Fitting a nanobody to a peptidase S24 and S26 domain protein

One phenylalanine catches the eye on this target, the first of three in a row along a beta strand. The protein is a peptidase S24 and S26 domain protein from Thermodesulfobium, and the sequence may be just one domain of it. Every structure and binding outcome here is computed, not measured.

Target: MQRTGFPSPARNYEKLDLDFNKLLIDSPSSTFFFKTKRDYKELGLKNGDIIIVDRSKNPKKSVLSVVLLDGRLTIKDTSDIKPETEIFGKITYVIRKL

Starting nanobody: QVQLQESGGGLVQAGGSLRLSCAASGTMFRIEVSGWYRQAPGKEREFVATIMSSGSTTYADSVKGRFTISRDNAKNTVYLQMNSLKPEDTAVYYCAVYALTKGPYPVLELYWGQGTQVTVSS

The predicted pose of the binder on its target:
């Protein structure tokens, strides 16, 4: 039975069930973060963006991926790379601090 | 932090072989990509070979069929077997790795060794 006459000042707040690890990371053991070191203007990426990369996924056409070119990791649309290009992983999210 | 130490460089006659080693040390790190690069006098540093943690390898065209990259994960060491050496292979050879180190999230960073001289005489 609820108390009457002396109600608590506490309010019910709707709690957000927000766990960014669950939202952003499907496969923790295959997920990597990559911080951009330059702008990628044609791809809409800016220096300092945080890139979430999943190595368990096989990227298909027209997705952003981290690829290995001339021994360096960089970002490309898979439609713009040669078939023999080594793909490090698929980009699943970009996080930008404004 | 990751430190890289190259070894195995030296002077060799054309047609000879050398094996370079790169040992990684430090605490709480995991290597995802290892590579070899080289810089000849007056030239820019160029890619030679990489090996990913998956075992996948990539080579520069100029060394394909002559050089083999490999690794020993238990020793955190990457190797470059260089066969059929040419005077054009003369350079300082650098190893580099993309590694995860301790931090708030698993960010890959690039670390470089100090280099080892390879000189191929005719």
């Amino acid at each position: 039975m609820q108390r009457t006459g002396f109600p608590s000042p506490a309010r019910n707040y709707e709690k957000l069930d927000l766990d960014f690890n669950k939202l952003l990371i499907d496969s923790p053991s295959s997920t990597f973060f990559f911080k951009t070191k330059r702008d990628y203007k044609e791809l809409g990426l800016k220096n300092g963006d945080i890139i979430i990369v999943d190595r368990s996924k096989n990227p298909k056409k027209s997705v952003l991926s981290v690829v290995l070119l001339d021994g360096r990791l960089t970002i490309k649309d898979t439609s713009d790379i040669k078939p023999e290009t080594e793909i490090f992983g698929k980009i699943t999210y970009v996080i930008r601090k404004l | 932090q990751v430190q890289l130490q190259e070894s195995g460089g030296g002077l060799v006659q054309a047609g000879g072989s050398l094996r370079l080693s790169c040992a990684a040390s430090g605490t709480m790190f995991r290597i995802e990509v290892s590579g070899w690069y080289r810089q000849a006098p007056g030239k820019e540093r160029e890619f030679v070979a990489t090996i990913m943690s998956s075992g996948s390898t990539t080579y520069a065209d100029s060394v394909k069929g002559r050089f083999t990259i490999s690794r020993d994960n238990a020793k955190n060491t990457v190797y470059l077997q260089m066969n059929s050496l040419k005077p054009e292979d003369t350079a300082v050879y650098y190893c580099a790795v993309y590694a995860l180190t301790k931090g708030p999230y698993p960010v890959l960073e690039l670390y470089w060794g100090q280099g080892t001289q390879v000189t191929v005489s005719s």

Numbering is sequential along each chain, with no antibody scheme. Each mutant is built on and compared with the best design so far, called the reference. Swaps are always in the binder.

1. Q: In CDR1, binder V33 rests against target L68 and F88. Which way does V33T shift predicted affinity? A: Downward. Threonine holds no steady contact, although binder Y37 picks up target R72. The shape is similar, but a hydroxyl probably suits this greasy patch less than a methyl does.

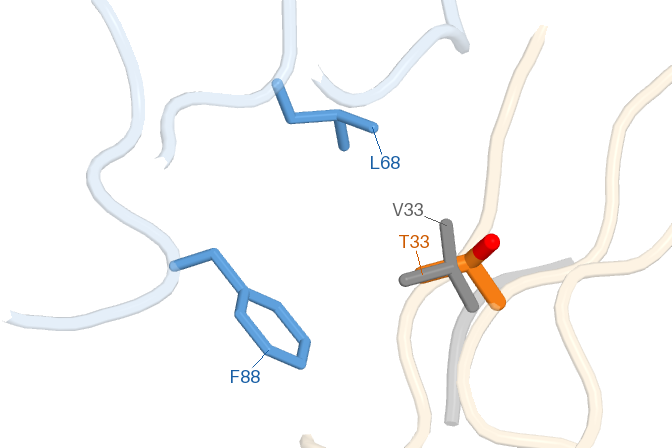
V33T beside target L68 and F88, with the old side chain gray, the new one orange and target residues blue. Only one of the repeated predictions is pictured each time, with dashes for its possible hydrogen bonds; only those that persist from model to model count as bonds in the text.

2. Q: Y105 in CDR3 leans on target F33. Up, down or flat: what does Y105V do to modelled binding? A: Flat. Valine still reaches F33, though binder P106 loses its backbone hydrogen bond to that residue. The ring seems dispensable here.

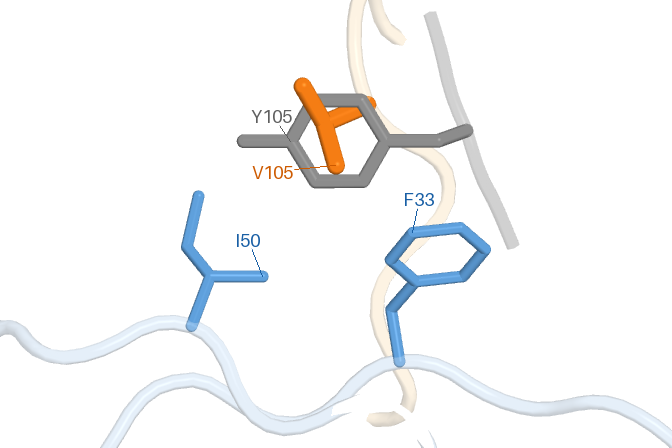
Y105V with target F33 and I50.

3. Q: S54 in CDR2 has no lasting contact with the target. If I introduce S54Q, does predicted binding go down? A: No, it holds steady. The longer glutamine hydrogen-bonds to target R55, perhaps gaining little over the water it replaces.

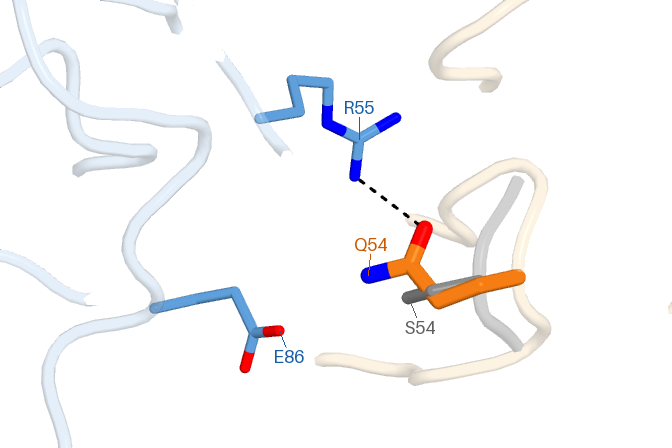
S54Q with target R55 and E86.

4. Q: CDR3's L100 sits against target F32. True or false: L100K strengthens computed binding. A: False; it is essentially unchanged. Lysine also lies on F32, its carbon chain presumably standing in for leucine, and binder V33 adds contact with target L73.

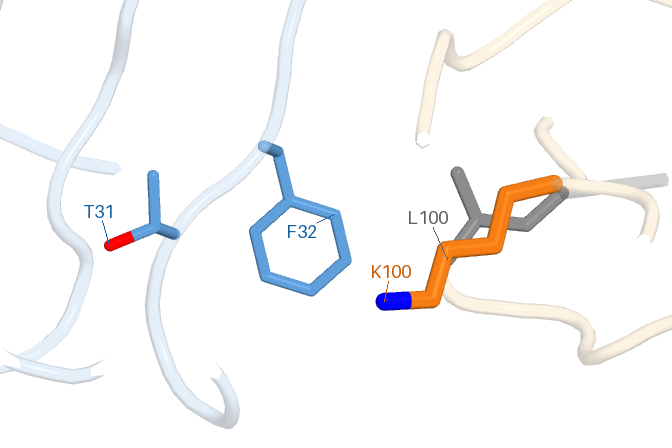
L100K with target T31 and F32.

5. Q: L110 in CDR3 lies along target R72. In which direction does L110E move expected affinity? A: Neither. Glutamate forms a salt bridge with R72, and binder P106 picks up target F32. The charge pair may only repay the lost packing.

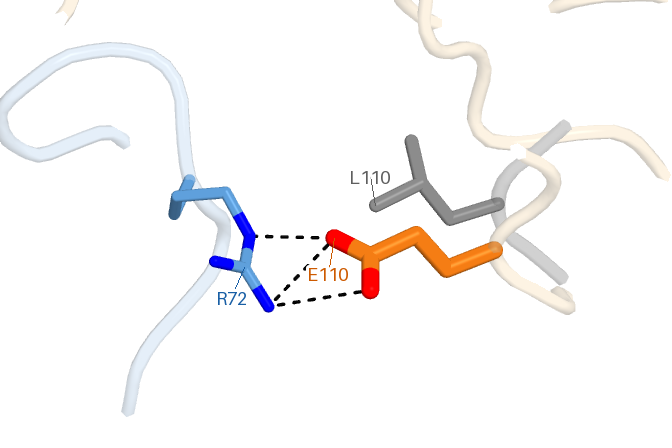
L110E with target R72.

6. Q: In CDR3, Y98 packs against target R72 and L73, hydrogen-bonding to R72 and the L73 backbone. Binder L100 touches target F32, while binder Y105 touches target F33 and V107 grazes it. Do Y98F, L100R, Y105N and V107I together send predicted binding up, down or nowhere? A: Far down. No reliable bound structure emerges. Losing the Y98 hydroxyl is a plausible cause, but the four swaps can't be separated.

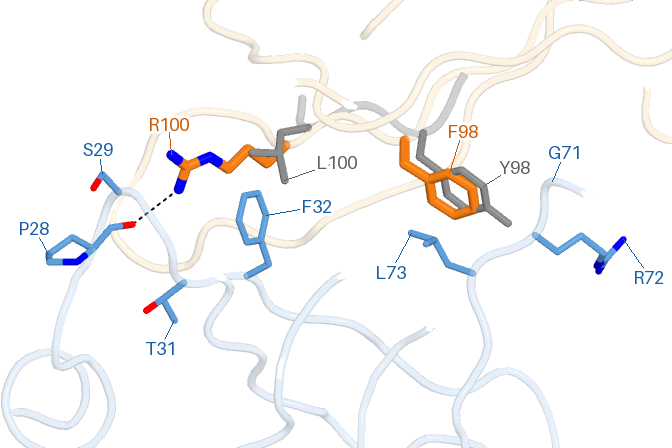
Y98F and L100R with target P28, S29, T31, F32, G71, R72 and L73.

7. Q: S56 in CDR2 hydrogen-bonds to target E86. If I introduce S56R, does modelled binding drop? A: No, it stays level. Arginine lies against E86 and forms a salt bridge, apparently an even trade for serine's bond.

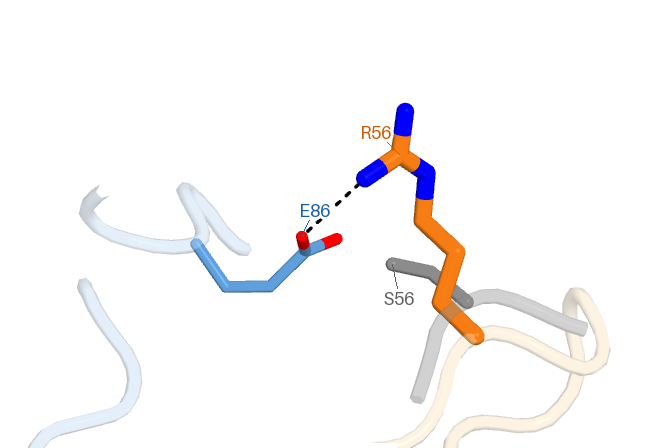
S56R with target E86.

8. Q: CDR3's P106 rests on target F33, and their backbones share a hydrogen bond. True or false: P106K strengthens predicted binding. A: True, and this mutant becomes the reference. Lysine keeps the backbone bond and packs against target F32 instead. Removing proline's constraint may let the loop settle better along the strand. Some packing disappears: binder T50, L108 and L110 ease off target L68, F32 and R72, respectively.

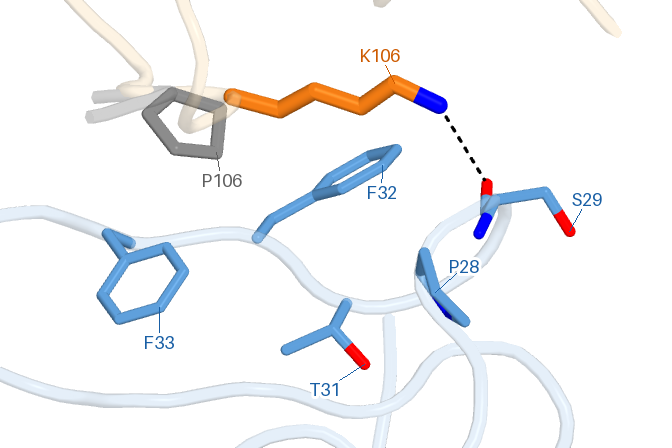
P106K with target P28, S29, T31, F32 and F33.

9. Q: Binder S56 still hydrogen-bonds to target E86. Which way does S56L shift computed affinity? A: Neither way. Leucine gives up the bond and simply lies against E86. With serine, arginine and leucine all tolerated, this position seems to contribute little.

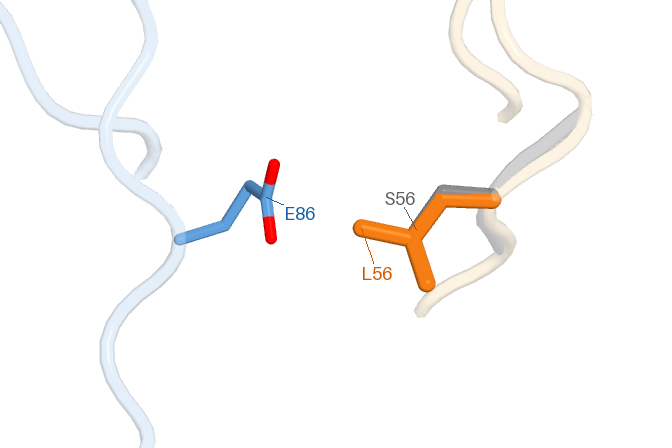
S56L with target E86.

10. Q: Binder L100 still sits on target F32. Up, down or flat: what is the predicted effect of L100V? A: Up, making this the new reference. Valine stays on F32, binder L108 regains it, and binder K106 reaches target S29, while binder V107 slips off target F33. A shorter side chain than leucine or lysine may leave neighbors more room around F32.

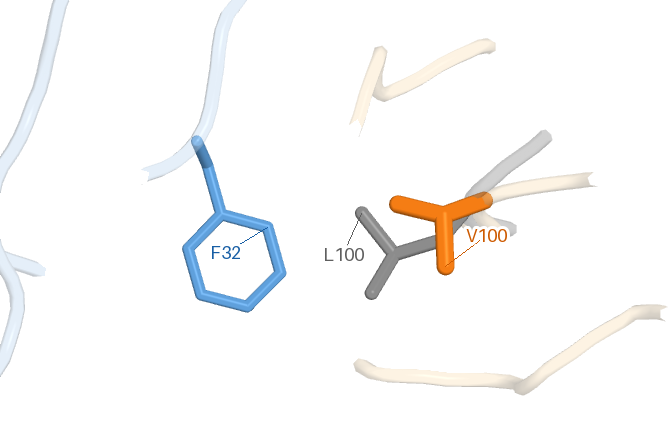
L100V with target F32.

11. Q: L108 in CDR3 touches target F32 and F88 and bonds backbone to backbone with target F33. If I introduce L108G, does expected binding go down? A: Yes, it drops. The backbone bond survives, but the packing on both rings goes, as does a hydrogen bond from binder K106 to the target's S29 backbone. Glycine probably leaves a gap and loosens the loop.

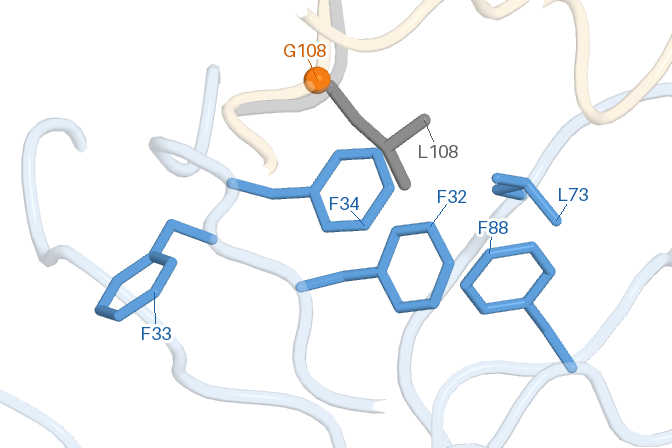
L108G with target F32, F33, F34, L73 and F88.

12. Q: M52 in CDR2 spans target L68, E86 and F88. True or false: M52I strengthens modelled binding. A: False; it hardly moves. Isoleucine keeps only E86, suggesting that methionine's hydrophobic contacts are optional.

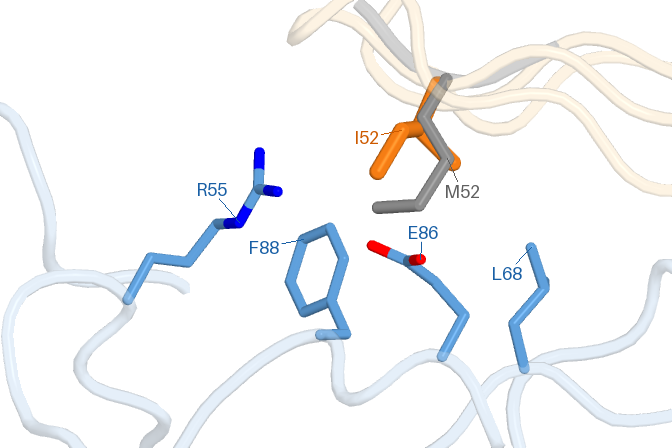
M52I with target R55, L68, E86 and F88.

13. Q: Starting again from binder M52 and its contacts with target L68, E86 and F88, where does M52N take predicted affinity? A: Neither up nor down. Asparagine touches and hydrogen-bonds to E86, while binder S56 loses its own bond there and binder V33 leaves F88. Position 52 appears to accept polar and greasy residues alike.

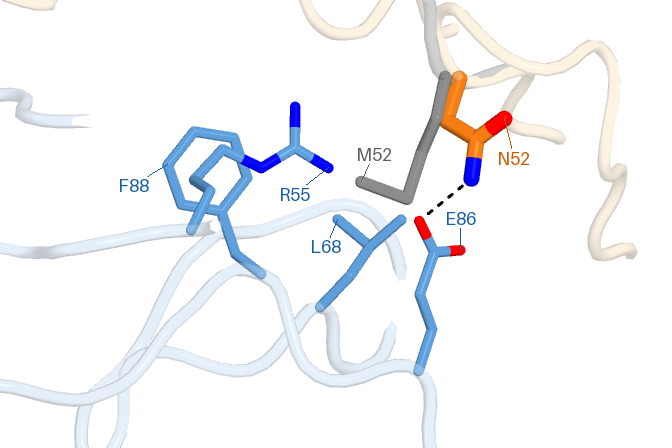
M52N with target R55, L68, E86 and F88.

14. Q: In the current reference, binder L110 only brushes target R72. Up, down or flat: how does L110E affect computed binding now? A: Flat again. The salt bridge returns, this time with little packing to lose, so the cost of pulling two charges from water may cancel their attraction.

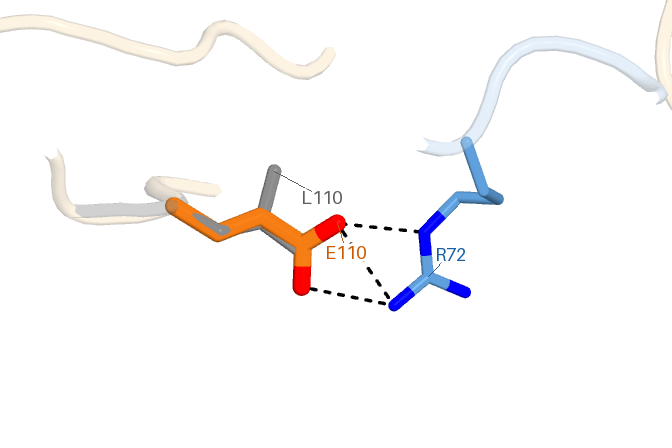
L110E with target R72.

15. Q: In CDR3, T101 and K102 make no steady contact, and V107 skims target F33. Binder L108 touches target F32 and F88 and bonds to the F33 backbone. If I introduce T101P, K102A, V107W and L108V, does predicted binding go down? A: No, it goes up, and all four join the reference. Tryptophan spreads over target F33, F34 and I50. Binder V108 keeps F32 and the backbone bond, trading F88 for F34, and binder V33 gains target L73. Binder P101 and A102 stay clear of the target. Broader hydrophobic cover is a likely reason, though no single swap can take the credit.

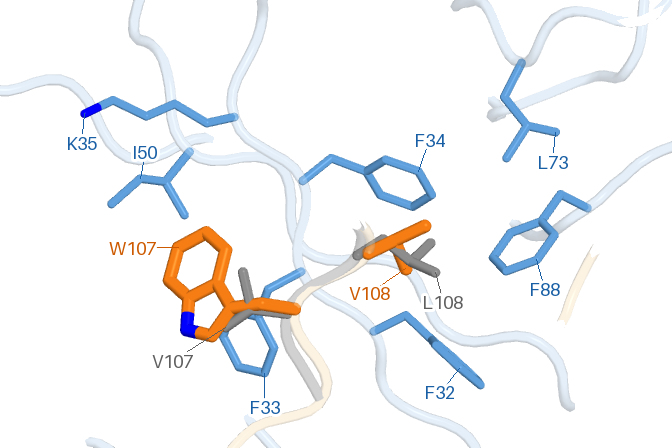
L108V and V107W with target F32, F33, F34, K35, I50, L73 and F88.

16. Q: Binder S56 bonds to target E86, Y98 packs against target R72 and L73 and bonds to the L73 backbone, and L110 brushes R72. Binder V108 touches target F32 and F34 and bonds to the F33 backbone. True or false: S56R, Y98E, V108S and L110D together strengthen expected binding. A: False; it gets far weaker, with no trustworthy binding mode. S56R alone was neutral earlier. Putting polar residues at the well-packed positions 98 and 108 is a reasonable suspect, but neither swap is isolated.

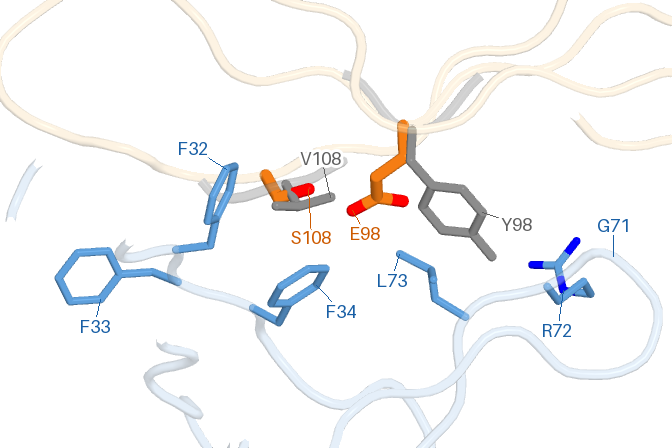
V108S and Y98E with target F32, F33, F34, G71, R72 and L73.

The best design overall is mutant 15, carrying L100V, T101P, K102A, P106K, V107W and L108V. It is predicted to bind far better than the start, with a confidently modelled interface.

Final nanobody: QVQLQESGGGLVQAGGSLRLSCAASGTMFRIEVSGWYRQAPGKEREFVATIMSSGSTTYADSVKGRFTISRDNAKNTVYLQMNSLKPEDTAVYYCAVYAVPAGPYKWVELYWGQGTQVTVSS

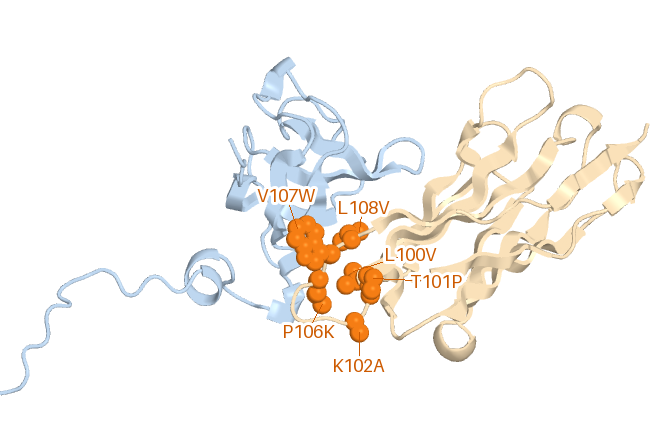
The final complex, with the target pale blue, the binder pale orange and side chains that differ from the start as orange spheres.

So what does this target want? The predictions favor a CDR3 lying along its F32–F34 strand, with binder positions 106 and 108 hydrogen-bonded to the F33 backbone. They favor compact valine at 100, lysine over proline at 106, and a hydrophobic side chain at 108. Tryptophan at 107 fits the target's F33, F34 and I50, though it is tested only in combination.

Beside that strand, the models favor keeping binder V33 nonpolar and retaining Y98 against target R72 and L73, since both multi-swap mutants that replace it fare far worse. Binder Y37, F47 and T50 gather around target G71, and binder E32 pairs with target R55, but these positions go untested.

Binder positions 52, 54, 56 and 110 look tolerant, and new hydrogen bonds or salt bridges there bring no predicted gain. What the predictions disfavor is threonine at binder 33, glycine at 108, and making several CDR3 contact residues polar at once.